Fitting a minibinder to an immunity protein 63 domain

A tryptophan, with its broad aromatic ring, stands out among the many acidic side chains of this binding site. It belongs to the target, an Immunity protein 63 domain-containing protein from Streptomycetaceae. All structures here are computed, and every verdict on binding comes from a prediction about the interface rather than a measurement.

Target sequence: MALEVSPELREILREPFGGGEGNPGFSFREIEFIIADRKLLLVGVAKISYQGSDETWRIPLSFEEEDYRAALASSPRPALEWFAMVVRENVIEWWHTRRLEPNMPFPARRLA

Starting binder: DEEHREIKRSLLNLIKSKMDKLEELMKSADPEEREEVVELYSEMKEIYKELKEASDSEDSLEKVYRKYRKVKRKLMRIHIRIYLRRIAQ

The 89-residue binder meets the target with its first and third helices. Each variant makes substitutions in the reference, the best binder so far, and is compared with it.

Q: In the third helix, binder E62 grazes target L100, and binder I80 rests on target W82. What follows from E to T at position 62 and I to N at position 80?

A: Predicted affinity increases, and both substitutions enter the reference. The threonine hydrogen-bonds to the backbone of target L100 and lies against E101. The asparagine hydrogen-bonds to the backbone of target D67 and touches target Y68 and W82. These polar links may explain the gain, though neither is tested alone.

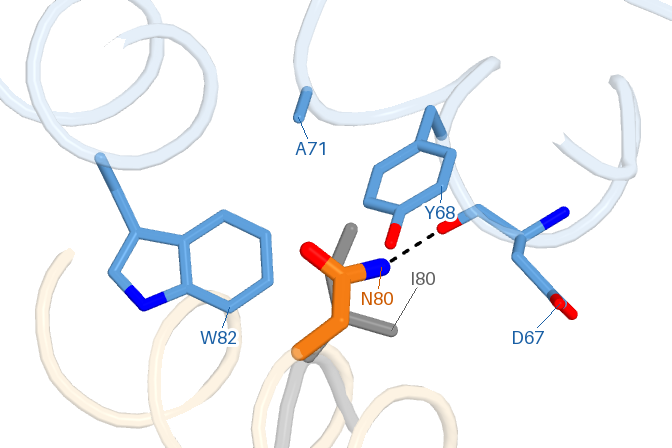
I to N at position 80, with the old side chain gray, the new one orange, and target D67, Y68, A71 and W82 blue. The close-ups each come from a single predicted structure, whose polar contacts are dashed; a bond that most other predictions lack is treated as absent in the text.

Q: Binder E58, also in the third helix, only brushes target R99 and L100. What does reversing its charge, E to K at position 58, do?

A: The prediction is about the same, so the reference stays. The lysine settles against target L100 but forms no salt bridge, suggesting that charge matters little here.

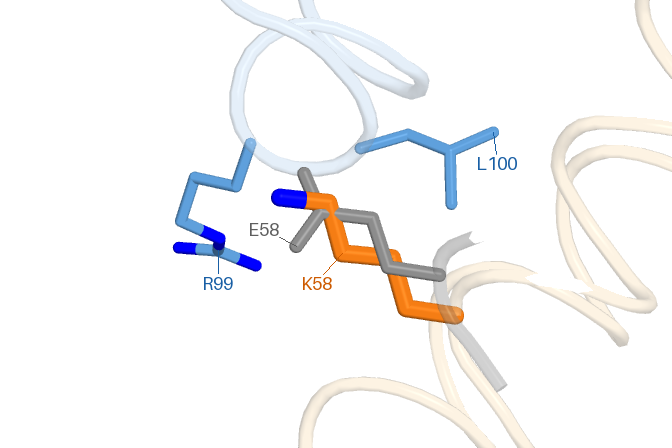
E to K at position 58, beside target R99 and L100.

Q: Binder E58 skims target R99 and L100, while binder L84, far along the same helix, contacts target A70 and A71. How do E to F at position 58 and L to F at position 84 fare?

A: The variant scores roughly level and is not kept. The first ring meets target L100, and the second meets target A71, A79 and W82, while binder I87 loses target A79. Extra bulk seems mostly to trade one contact for another.

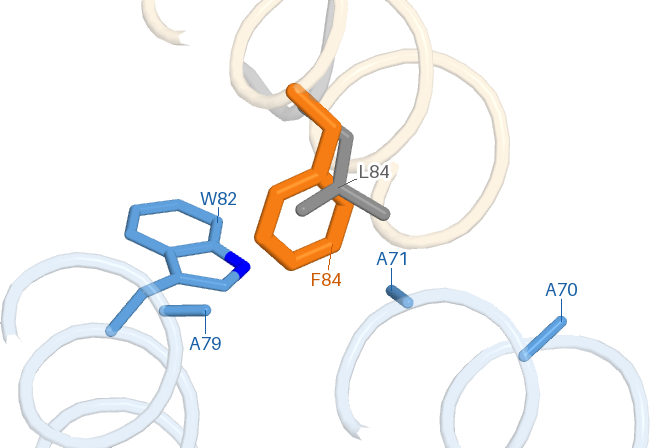
L to F at position 84, with target A70, A71, A79 and W82.

Q: Binder I7, in the first helix, leans on target R99 and L100. Binder K72, in the third, hydrogen-bonds to target N90 and forms a salt bridge with E93. What about I to L at position 7 with K to G at position 72?

A: Predicted affinity holds about steady, and the reference is unchanged. The leucine keeps target L100, while the glycine makes no lasting contact. Binder K18 picks up a salt bridge to target E93, which may compensate.

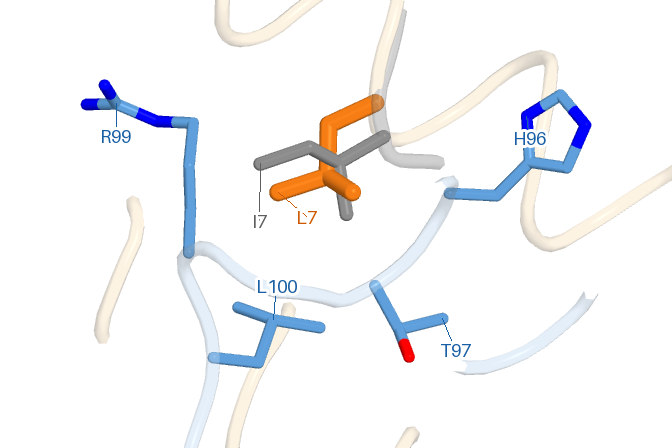
I to L at position 7, near target H96, T97, R99 and L100.

Q: In the third helix, binder M76 lies on target W82 and V86, and binder N80 bonds to the backbone of target D67. What comes of M to F at position 76 and N to I at position 80?

A: The variant comes out behind in the prediction and is dropped. The phenylalanine retains only target V86, and the isoleucine touches W82 without the hydrogen bond. Either loss could be responsible.

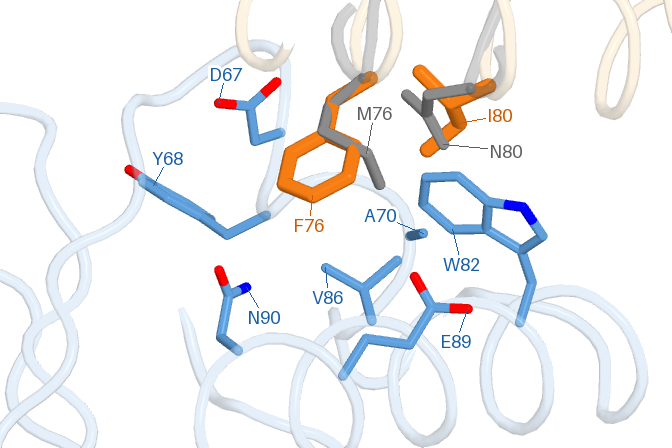
M to F at position 76 and N to I at position 80, with target D67, W82, V86 and their neighbours.

Q: Binder L14, in the first helix, sits against target E93. How does L to F at position 14 compare?

A: It scores above the reference and replaces it. The ring covers target H96 as well as E93, binder L11 regains contact with target T97, and binder K18 pairs with target E93. A flat aromatic face probably suits the histidine ring and the glutamate's carbon chain.

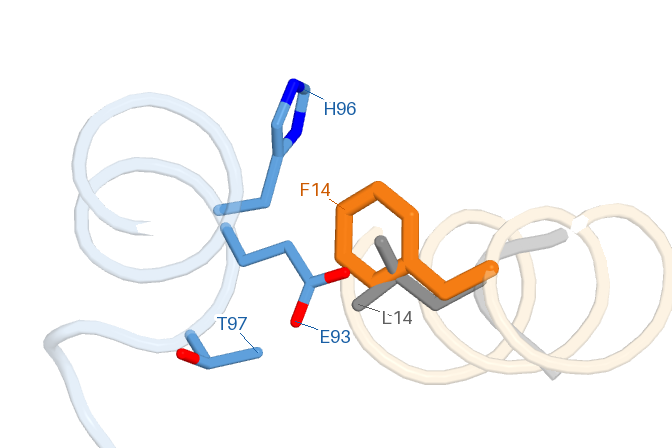
L to F at position 14, with target E93, H96 and T97.

Q: Binder Y65, in the third helix, hydrogen-bonds to target T97 and touches L100. Binder N80 now hydrogen-bonds to target W82. What happens with Y to H at position 65 and N to F at position 80?

A: Predicted affinity decreases sharply, and neither is kept. The histidine gives up target L100 and bonds to E93, which loses its bonds to binder K18 and Y68. The phenylalanine contacts target A70, A71 and W82 but cannot replace the asparagine's hydrogen bond. Disturbed polar contacts at either site may be the cost.

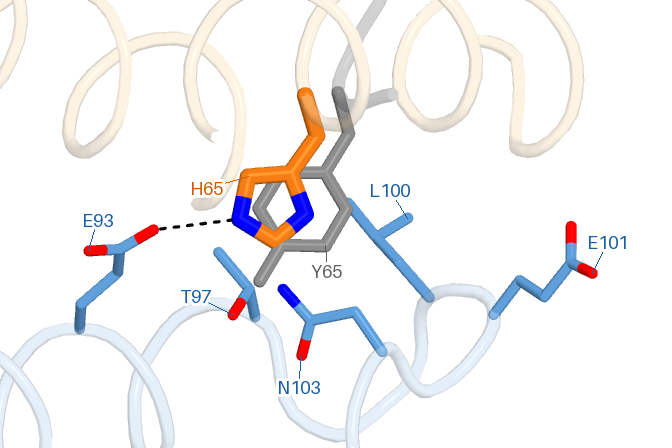
Y to H at position 65, among target E93, T97, L100, E101 and N103.

Q: Near opposite ends of the binder, E3 forms a salt bridge with target R99, and Y83 rests on target W82. What is the effect of E to P at position 3 and Y to P at position 83?

A: The variant scores far below the reference, which stands. Both prolines hardly reach those partners. Proline also lacks the backbone hydrogen a helix relies on, so it may strain the third helix in particular.

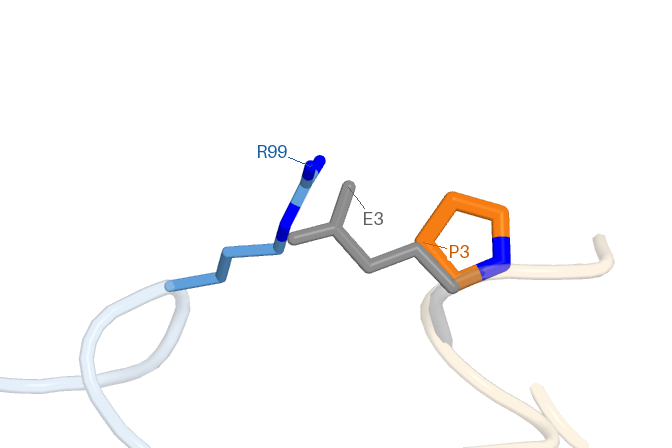
E to P at position 3, next to target R99.

Q: Binder Y65 contacts target T97 and L100, and binder R77, further along that helix, pairs with target E66. Where do Y to M at position 65 and R to K at position 77 lead?

A: Predicted affinity decreases, so the pair is set aside. The lysine preserves the salt bridge, but the methionine only grazes target T97 and L100. Losing the tyrosine's ring and hydroxyl is the likelier cause, though it is not isolated.

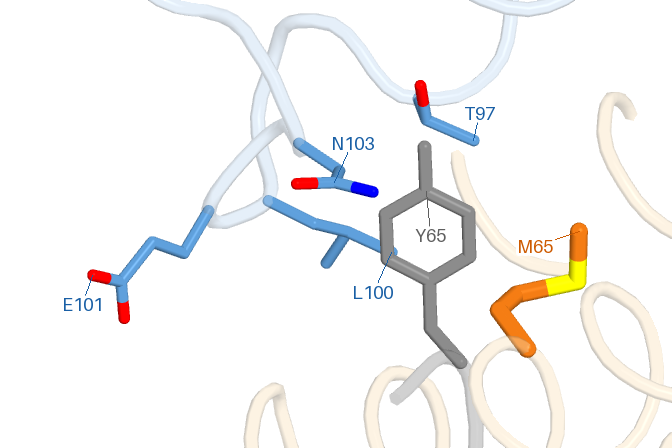
Y to M at position 65, with target T97, L100, E101 and N103.

Q: Binder N80 touches and hydrogen-bonds to target W82. What does N to R at position 80 bring?

A: The two designs roughly tie by the score, and asparagine stays. The arginine lies along target D67 and W82, while binder Y65 and R66 lose contacts elsewhere. This position appears to accept polar side chains of quite different lengths.

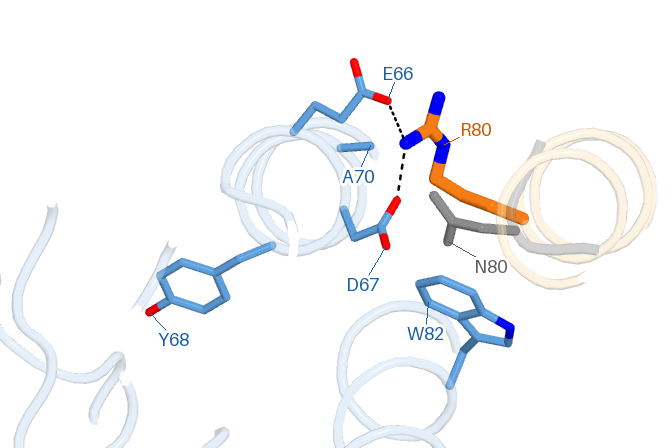
N to R at position 80, with target E66, D67, Y68, A70 and W82.

Q: Binder F14 spans target E93 and H96, and binder E58 brushes target R99 and L100. How does F to E at position 14 fare alongside E to W at position 58?

A: The variant is far inferior by the score and is discarded. The tryptophan lies against target R99 and L100, but the glutamate finds no stable partner, and binder K18 and Y68 let go of target E93. Replacing a ring with an acid beside that acidic residue plausibly adds repulsion to lost packing.

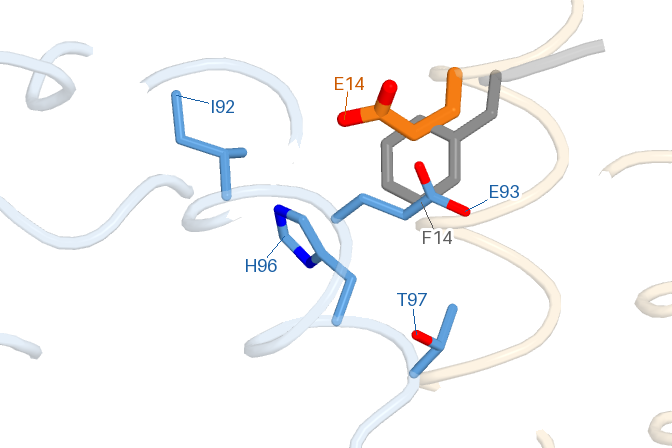
F to E at position 14, with target I92, E93, H96 and T97.

Q: Binder L11, in the first helix, meets target T97, while binder M76 meets target W82 and V86. What results from L to V at position 11 and M to A at position 76?

A: This pair comes out far behind in the prediction and is not retained. The valine scarcely reaches target T97, and the alanine only brushes target Y68. Shortening side chains on both helices may loosen the fit, but their separate effects are unknown.

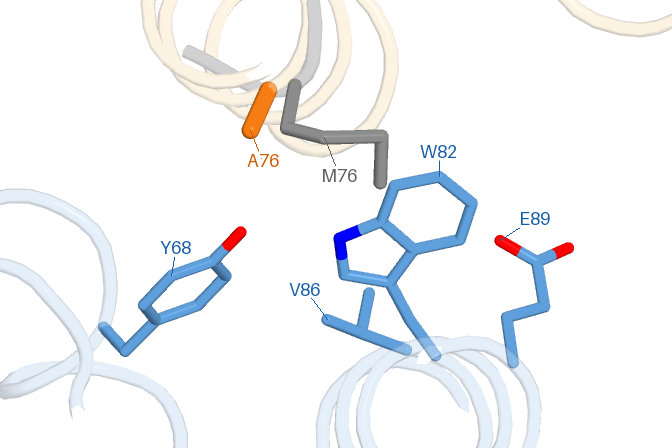
M to A at position 76, with target Y68, W82, V86 and E89.

Q: Binder E58 still skims target R99 and L100, and binder L84 now touches target A79. What about E to K at position 58 with L to V at position 84?

A: The variant is superior by the score and becomes the reference. The lysine rests on target L100, the valine has no persistent contact, and binder R77 and H79 gain packing against target E66 and M85, respectively. Lysine alone made little difference earlier, which points to the valine or the combination. The direct contacts do not explain the gain.

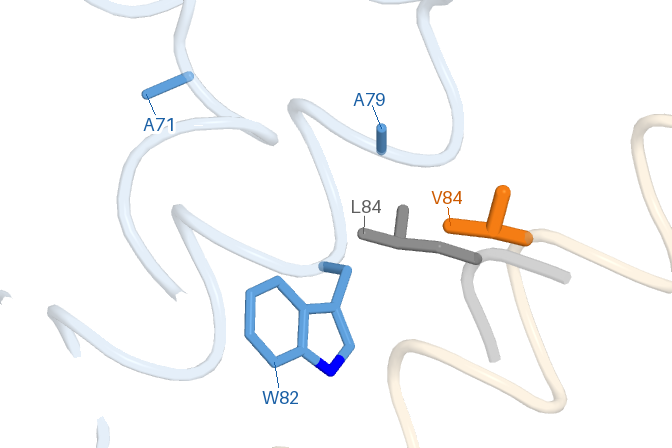
L to V at position 84, near target A71, A79 and W82.

Q: Binder F14 covers target E93 and H96, and binder K58 touches target L100. What do F to L at position 14 and K to Q at position 58 do?

A: Predicted affinity decreases, leaving the reference in place. The glutamine adds a hydrogen bond to the backbone of target L100, but the leucine misses H96, and binder R69 loses contacts with target E101 and N103. The earlier single substitution at position 14 suggests that the missing ring matters.

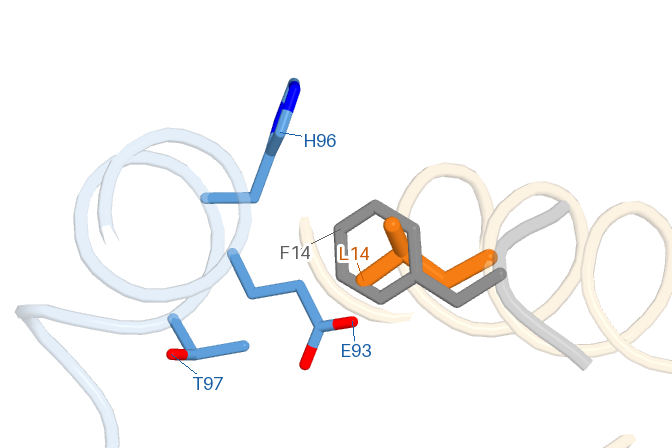
F to L at position 14, with target E93, H96 and T97.

Q: Binder I7 sits against target L100. How does I to T at position 7 turn out?

A: It scores below the reference, so isoleucine remains. The threonine still touches target L100, but binder K18 loses its salt bridge to target E93, and binder Y65 shifts its hydrogen bond from target T97 to E93. A small polar residue probably matches the target's leucine less well than isoleucine or leucine does.

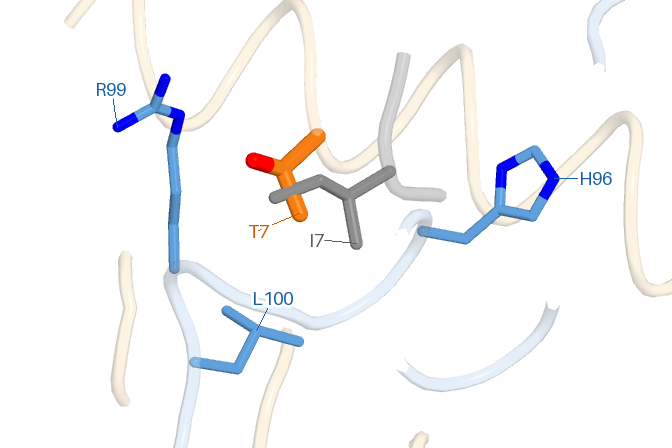
I to T at position 7, beside target H96, R99 and L100.

Q: Binder K21, in the first helix, forms a salt bridge with target E89, and binder M76 contacts target V86. What follows from K to Q at position 21 and M to N at position 76?

A: The prediction hardly moves, and the reference is retained. The glutamine loses the salt bridge, and the asparagine only grazes target W82 and V86. The contacts do not show why these losses are tolerated.

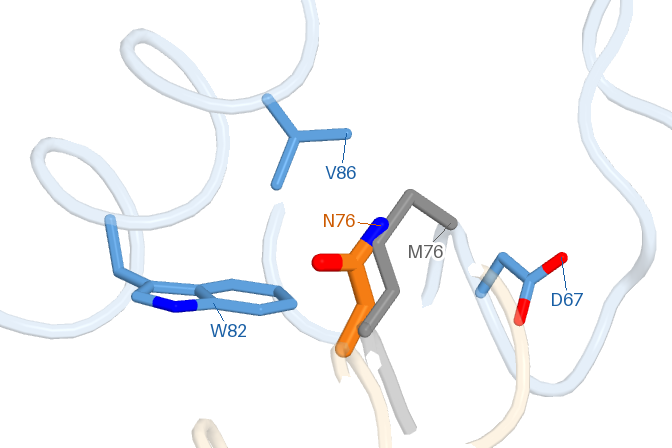
M to N at position 76, with target D67, W82 and V86.

The best design overall comes out far ahead of the start in the prediction, with a confidently modelled interface. It carries L to F at position 14, E to K at position 58, E to T at position 62, I to N at position 80 and L to V at position 84.

Final binder: DEEHREIKRSLLNFIKSKMDKLEELMKSADPEEREEVVELYSEMKEIYKELKEASDSKDSLTKVYRKYRKVKRKLMRIHNRIYVRRIAQ

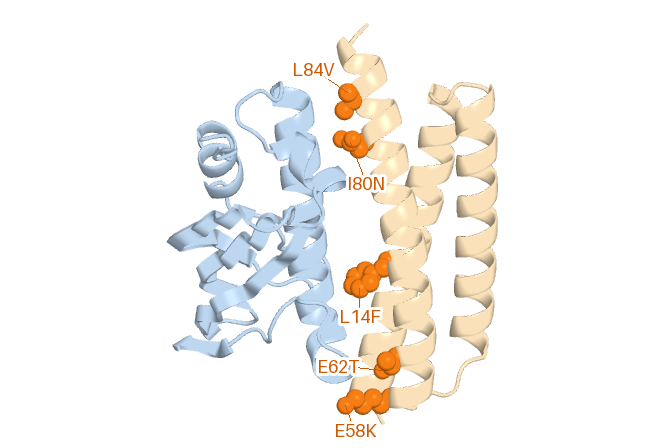
The final complex, with the target pale blue, the binder pale orange and the substituted side chains as orange spheres.

The predictions favor a binder that covers the target helix from E93 to L100. The clearest preferences are phenylalanine at position 14, against target E93 and H96, and a hydrophobic side chain at 7, against target L100. Paired substitutions also support tyrosine at 65 by target T97, threonine at 62 by target E101, and perhaps a compact valine at 84. Position 80, beside target W82, does best with a polar residue.

Basic binder residues at 18, 21, 66, 69, 72 and 77 complement the target's acids, although those at 21 and 72 appear dispensable, and position 58 seems tolerant. The predictions argue against threonine at 7 and, on evidence from pairs, against an acid at 14, prolines at 3 and 83, and shrinking 11 and 76 together.